The binder covers a patch of helices and loops on a DUS-like FMN-binding domain-containing protein from Bilateria. Leucine, methionine, proline and tyrosine make this surface largely nonpolar, with lysine and arginine in the adjoining loops.

Target sequence: MTVNTPLCFRGKKILAPMVRVGTLPMRLLALDYGADIVYCEELIDIKMLQCKRVINEVLETVDFVAPNERIVFRTCEREREHVVFQMGSADAERALAVAKLVESDVAGIDINMGCPKEYSTKASGF

Starting minibinder, 64 residues: GYSFKVERVDEEKKEKDGLIELTQYYYFIDLETGEEKKAAARIIYPKNGNPDDDIIDMKLIPLN

Folding the sequences together gives this model.
Amino acid sequence: MTVNTPLCFRGKKILAPMVRVGTLPMRLLALDYGADIVYCEELIDIKMLQCKRVINEVLETVDFVAPNERIVFRTCEREREHVVFQMGSADAERALAVAKLVESDVAGIDINMGCPKEYSTKASGF
Amino acid sequence: GYSFKVERVDEEKKEKDGLIELTQYYYFIDLETGEEKKAAARIIYPKNGNPDDDIIDMKLIPLN
Repeated sequence: MTVNTPLCFRGKKILAPMVRVGTLPMRLLALDYGADIVYCEELIDIKMLQCKRVINEVLETVDFVAPNERIVFRTCEREREHVVFQMGSADAERALAVAKLVESDVAGIDINMGCPKEYSTKASGF
Repeated sequence: GYSFKVERVDEEKKEKDGLIELTQYYYFIDLETGEEKKAAARIIYPKNGNPDDDIIDMKLIPLN
């Protein structure tokens, strides 16, 4: 049974987020080199809400898979108590829905309400 | 603030037997000390697939 301890950032080594999708190897390597907290890249709420949570038994990961079969977010047990899921959202209800989708798989959730221009354009297309 | 970042990533690809072996080299910078650490990940995926969606094996390779 994993104990859900609130994240403490005080005195911790924190990996900066990168823009690239599919950065799980990078986060795991950062943990190997002493990071305590690792951030995923910013992921857009609308895209995450289209995903299904799938267990990947080959890689031993949890994959959030879009309808077009793209992997939008991939994580694993090794980082579960270290990874902060970072989302872009302009809507509290969508942010809450994404949080509920990922909460068992991540250590924290960071919501960026100042969404990138690309997000705003693509959000209107969905 | 952040304590590390990845300064750059380099890649190389090799093809054998219908599979792509992609090696990604990560250069981490400790922002407090300026020390750089290098590591790699090796990702195997089918030639007709891609390294994000079709990974069949992934290994972490500490380099220093």

All structures and effects described here are model predictions, and none has been checked by experiment. Every mutation is in the binder, and each mutant is compared with the parent sequence, the best design up to that point.

## Lysine 37

What does K37Q do, given that binder Lys37 in strand 3 rests against target Tyr33? Predicted affinity holds steady, and lysine stays. Glutamine only grazes the ring, suggesting that this packing contributes little.

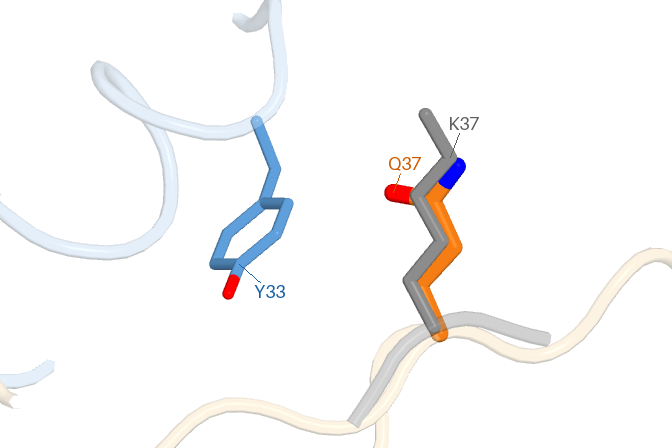
K37Q beside target Tyr33, with the old side chain gray, the new one orange and target residues blue. Dashes in these pictures mark polar contacts in a single prediction; the text goes by what most predictions agree on, which may be fewer bonds.

## Leucine 63

Binder Leu63, in the tail, hydrogen-bonds to target Tyr33 through its backbone, so how does L63S fare? Predicted affinity is about the same, and the mutation is dropped. Serine makes no lasting contact, so the bond seems dispensable.

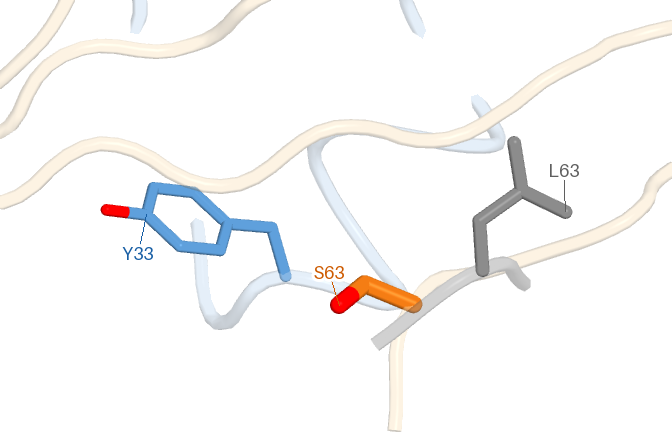
L63S beside target Tyr33.

## Two rings and two loop residues

Binder Phe4 pairs with the backbone of target Ile14 and Ala16, Tyr26 covers target Met26 and Leu29, Asp53 salt-bridges target Arg70, and Asn64 bonds to target Tyr33. What follows from F4H/Y26N/D53I/N64D?

Predicted affinity falls sharply, and the parent sequence stands. The mutant cannot be placed reliably on the target. Losing nonpolar surface and a charge pair together may be responsible.

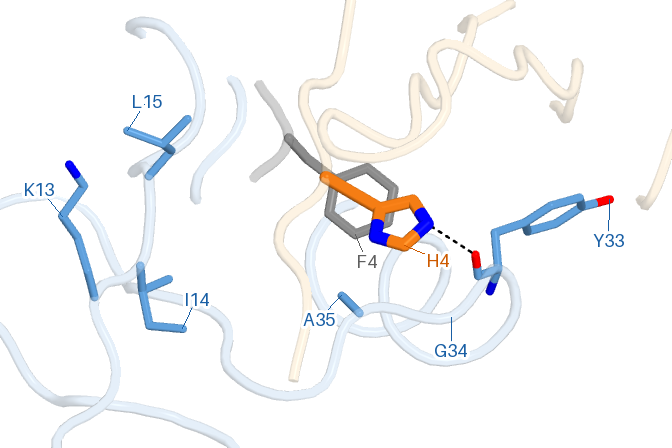
F4H among target Lys13, Ile14, Leu15 and Ala35.

## Proline 62

How does P62K affect strand 4, where binder Pro62 just brushes target Tyr33? Predicted affinity rises, and P62K is carried forward. Lysine lies against target Asp32 and Tyr33; its long chain probably reaches surface that proline cannot, and its charge may suit the nearby acid.

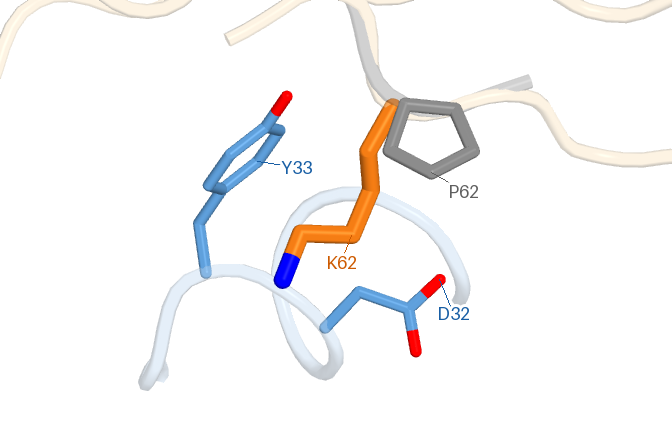
P62K beside target Asp32 and Tyr33.

## Three isoleucines and a tyrosine

Binder Lys38 bonds to target Tyr33 through its backbone, and Asp52 skims target Ile71 and Arg74. Binder Met58 and Leu60 meet target Pro25, the latter also reaching target Leu28 and Leu29. What about K38Y/D52I/M58I/L60I?

A large fall in predicted affinity rules it out. The mutated positions keep their contacts, but binder Asp53 loses its salt bridge and Leu63 its hydrogen bond. The new shapes may shift how the binder sits.

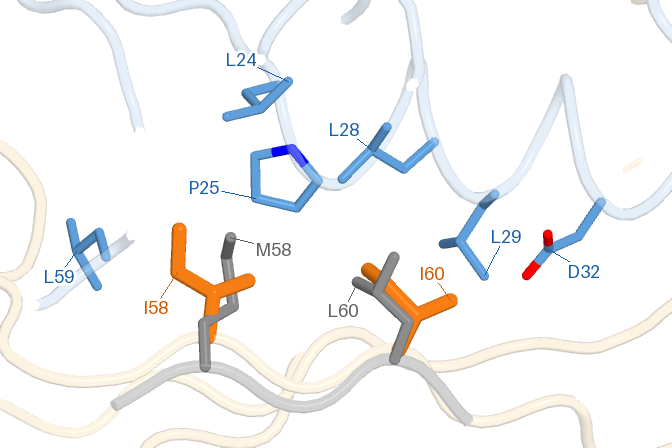
L60I and M58I near target Pro25, Leu28 and Leu29.

## Four nonpolar replacements

Binder Tyr26 covers target Met26 and Leu29, Asp53 bonds to target Arg70 and Ile71, Ile55 touches target Leu59, and Asn64 grazes target Tyr33. How does Y26L/D53W/I55M/N64V compare?

Predicted affinity falls steeply, so nothing is kept. Tryptophan still touches both target residues but forms neither the salt bridge nor the hydrogen bond, and binder Leu26 misses target Leu29. These losses probably outweigh gains such as binder Met55 reaching target Arg74.

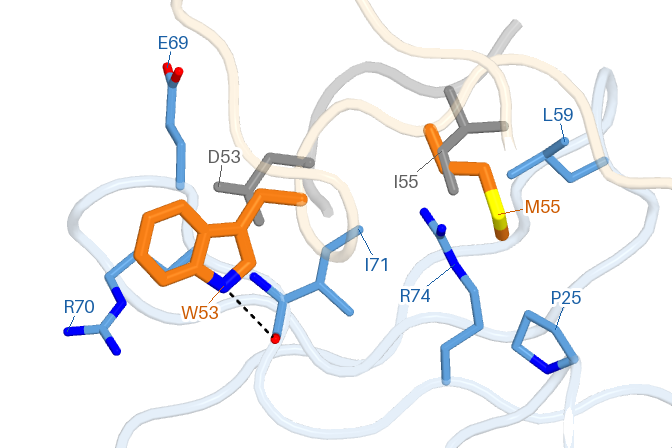
D53W and I55M near target Leu59, Arg70, Ile71 and Arg74.

## The acidic loop

Binder Asp52, Asp53 and Ile55 together face target Leu59, Arg70, Ile71 and Arg74, while Ala40 brushes target Leu29. What comes of A40L/D52L/D53Q/I55L?

The mutant is discarded because predicted affinity falls a long way. Neutral Gln53 bonds to the backbone of target Glu69 and gives up Arg70, a plausible cost, though the other mutations may share the blame.

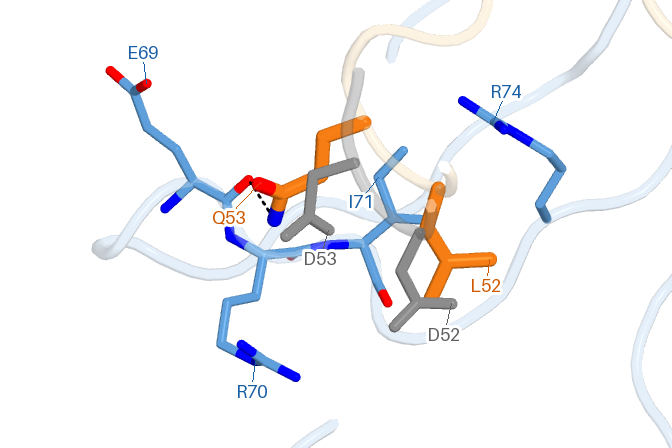
D53Q and D52L near target Glu69, Arg70, Ile71 and Arg74.

## Positions 4, 26, 32 and 64

Binder Phe4 nestles among target Lys13, Leu15, Tyr33 and Ala35, and Glu32 salt-bridges that lysine. Binder Tyr26 covers target Met26 and Leu29, and Asn64 skims target Tyr33. What does F4W/Y26M/E32T/N64I do?

Predicted affinity falls heavily, leaving the parent sequence in place. No dependable complex emerges. Crowding by tryptophan and removal of the acid are possible causes.

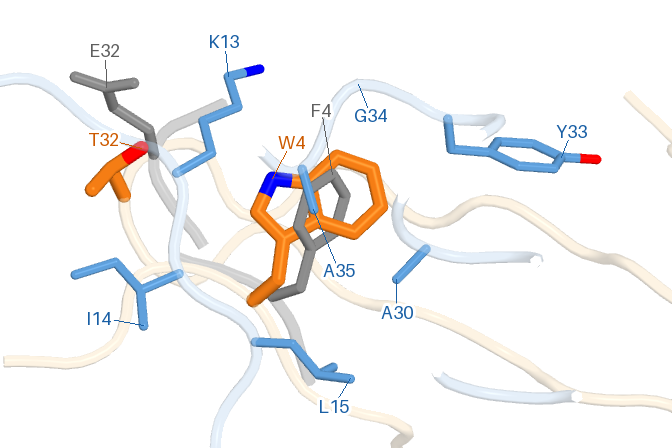
F4W and E32T near target Lys13, Leu15, Tyr33 and Ala35.

## Phenylalanine 4

What happens with F4L alone, where the binder's ring meets target Lys13, Leu15, Tyr33 and Ala35? Predicted affinity hardly moves, and phenylalanine remains. Leucine touches target Lys13, Ala30 and Ala35, and its backbone pairs with Ile14 and Ala16, so an aromatic ring appears unnecessary.

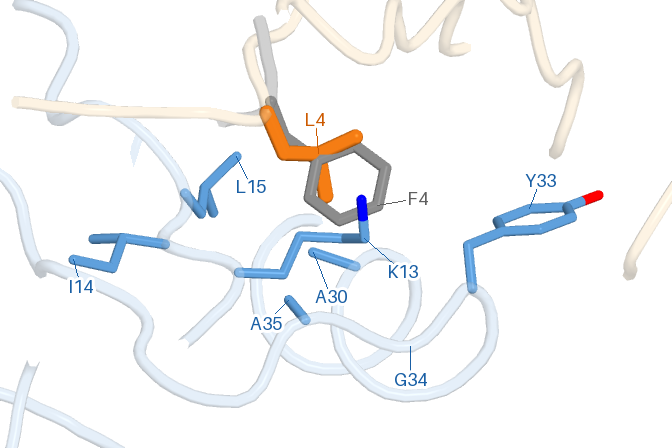
F4L among target Lys13, Leu15, Ala30 and Ala35.

## Isoleucine 29

Binder Ile29 in strand 2 has no stable target contact, so what is the effect of I29L? Predicted affinity rises, and I29L joins the parent sequence. Leucine also stays off the target, while hydrogen bonds appear from binder Asp52 to target Arg74 and from binder Asn64 to target Tyr33. Some packing is lost too, so the contacts offer no clear explanation.

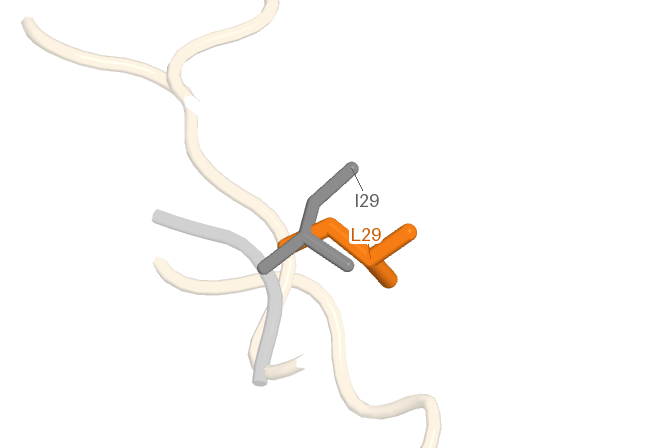
I29L, with no target residue near enough to draw.

## Isoleucine 55

How does I55L fare in the loop where binder Ile55 leans on target Leu59? Predicted affinity falls, and isoleucine is retained. Leucine touches the same partner, but binder Ser3 loses a hydrogen bond to target Ile14. Isoleucine's branching may help seat the binder.

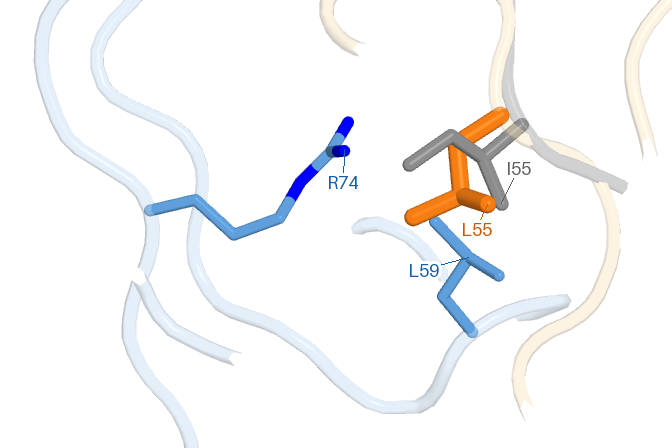
I55L beside target Leu59 and Arg74.

## Glutamate 32

What does E32Y do to a binder loop whose Glu32 salt-bridges target Lys13? There is a fall in predicted affinity, so glutamate stays. Tyrosine finds no steady partner, which points to the lost charge pair as the cause.

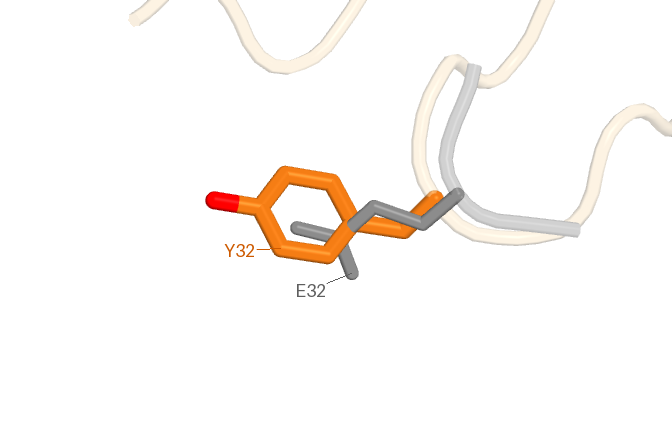
E32Y, with the old binder overlaid on the new pose and no target residue close enough to show.

## Position 4 revisited

With binder Phe4 now against target Lys13, Tyr33 and Ala35, how does F4L compare? Predicted affinity is again level, and the mutation is not adopted. Leucine contacts target Leu15 and Ala30 and pairs with the Ile14 and Ala16 backbone, so either nonpolar residue seems adequate.

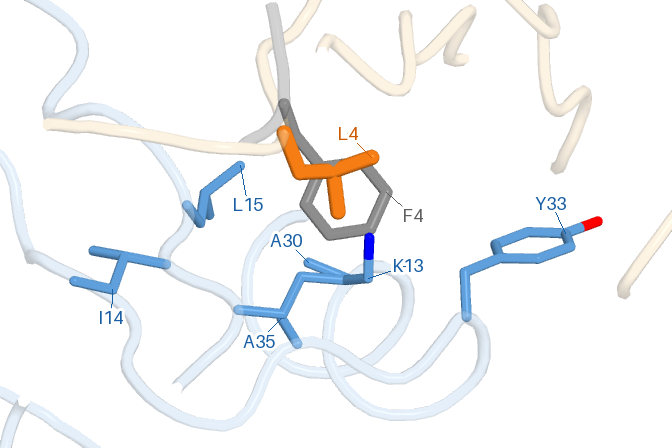
F4L among target Ile14, Leu15, Ala30 and Tyr33.

## Arginine 42

Binder Arg42 in strand 3 makes no lasting target contact, so what does R42I bring? Predicted affinity is essentially unchanged, and the parent sequence stands. Isoleucine is likewise clear of the interface, which probably explains the indifference.

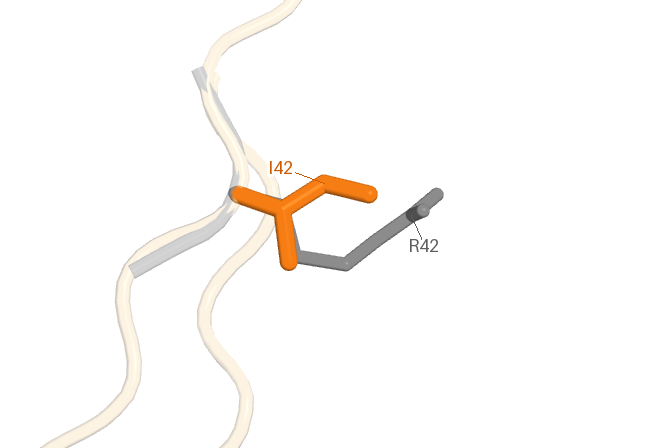
R42I, with no target residue within drawing range.

## Moving charges

Binder Asp30 salt-bridges target Lys13, Ala41 grazes target Pro25, Ile55 touches target Leu59, and Asn64 bonds to target Tyr33. Where does D30A/A41Y/I55E/N64R lead?

Predicted affinity falls sharply, and the mutant is set aside. Its placement is too uncertain to read contacts from. Removing a charge pair and putting an acid beside a leucine could both hurt.

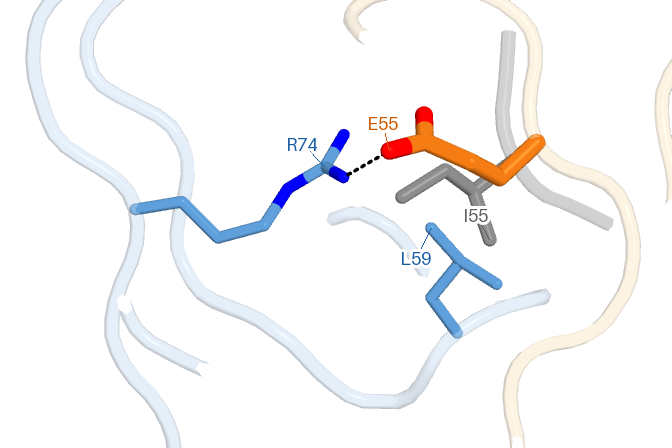
I55E beside target Leu59 and Arg74.

## Phenylalanine 28

What follows from F28V in strand 2, where binder Phe28 lies on target Met26 and Tyr33? Little changes in predicted affinity, and phenylalanine is kept. Valine reaches only Tyr33, but binder Phe4 gains contacts with target Leu15, Ala16 and Gly34, which may compensate.

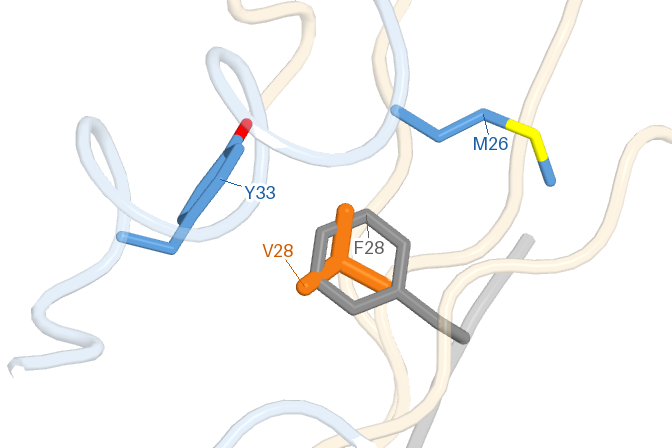
F28V beside target Met26 and Tyr33.

## Positions 2, 3, 37 and 53

Binder Tyr2 rests on target Ile14, Ala16, Pro17 and Tyr39, and Ser3 bonds to target Ile14. Binder Lys37 meets target Tyr33, and Asp53 pairs with target Arg70. How does Y2E/S3D/K37L/D53N fare?

Predicted affinity falls, so none is retained. Both new acids merely skim Ile14, Leu37 keeps its contact, and Asn53 trades Arg70 for the backbone of target Glu69. Lost packing at the binder's N-terminus and the missing salt bridge are likely contributors.

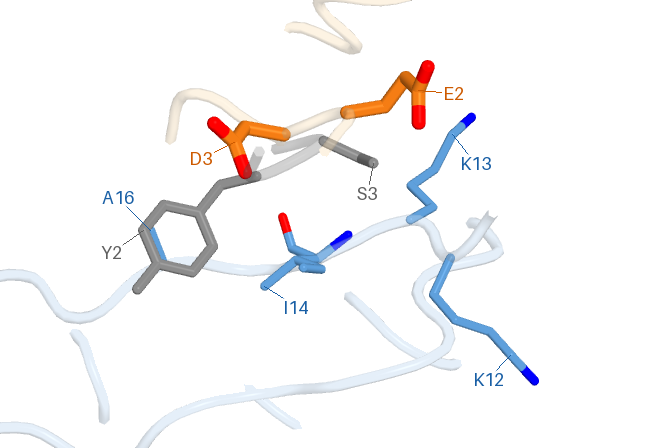
Y2E and S3D near target Lys12, Lys13, Ile14 and Ala16, with the old binder overlaid on the new pose.

## Strand 3 and position 52

Binder Ala39 touches target Leu29, Arg42 and Ile43 lack steady partners, and the Asp52 backbone bonds to target Arg74. What does A39G/R42I/I43L/D52E do?

Predicted affinity rises, and all four are kept. The new contacts are faint: Gly39 with target Leu29 and Tyr33, Leu43 with target Pro25, and Glu52 with target Arg70, Ile71 and Arg74. Binder Phe28 regains target Leu29 and Ala30, but it did so with R42I alone, to no benefit. The contacts leave this gain unexplained.

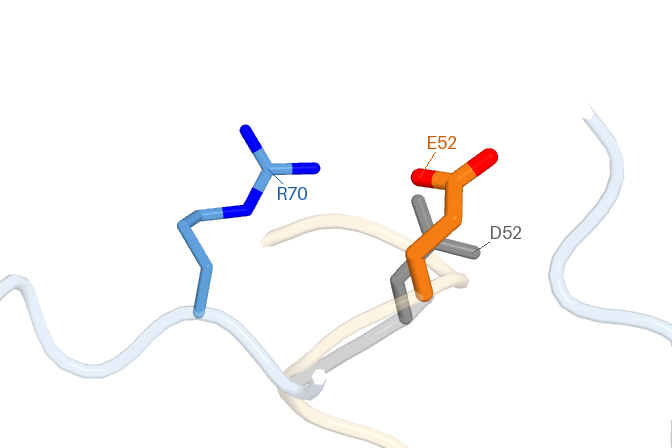
D52E beside target Arg70.

## What this surface wants

The best design combines I29L/A39G/R42I/I43L/D52E/P62K, and its predicted affinity is far above that of the start.

Final sequence: GYSFKVERVDEEKKEKDGLIELTQYYYFLDLETGEEKKGAAILIYPKNGNPEDDIIDMKLIKLN

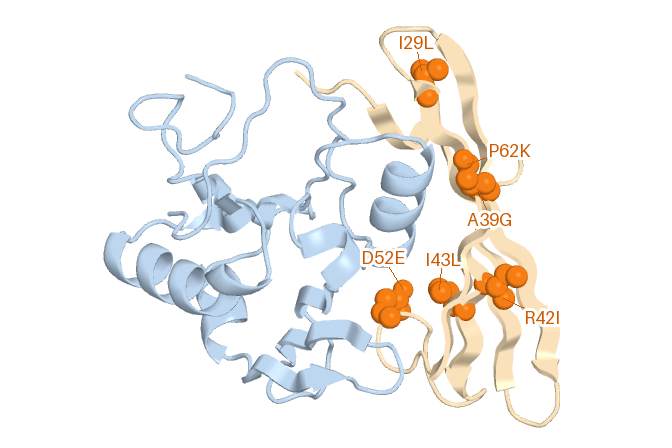
The final complex, with the target pale blue, the binder pale orange and side chains that differ from the start as orange spheres.

The predictions favor a nonpolar sheet face with charged partners around it. Binder Tyr2, Ser3 and Phe4 lie along the target loop around Ile14, combining packing with backbone pairing. Binder Val6, Tyr26, Phe28, Met58 and Leu60 cover the target helix from Pro25 to Tyr33. Leucine serves at position 4 and valine at 28, so those sites accept smaller nonpolar side chains.

Around that face, single mutations favor glutamate at 32 for target Lys13, isoleucine at 55 for target Leu59, lysine at 62 beside target Asp32 and Tyr33, and leucine at 29, away from the interface. Binder Asp30 and Asp53 also appear worth keeping for target Lys13 and Arg70, although they were replaced only in combinations.

The predictions discourage removing these acids or swapping Ile55 even for leucine. Less certainly, because the mutations came in groups, they also argue against acids at binder positions 2 and 3, replacing Tyr26, and isoleucines at 58 and 60.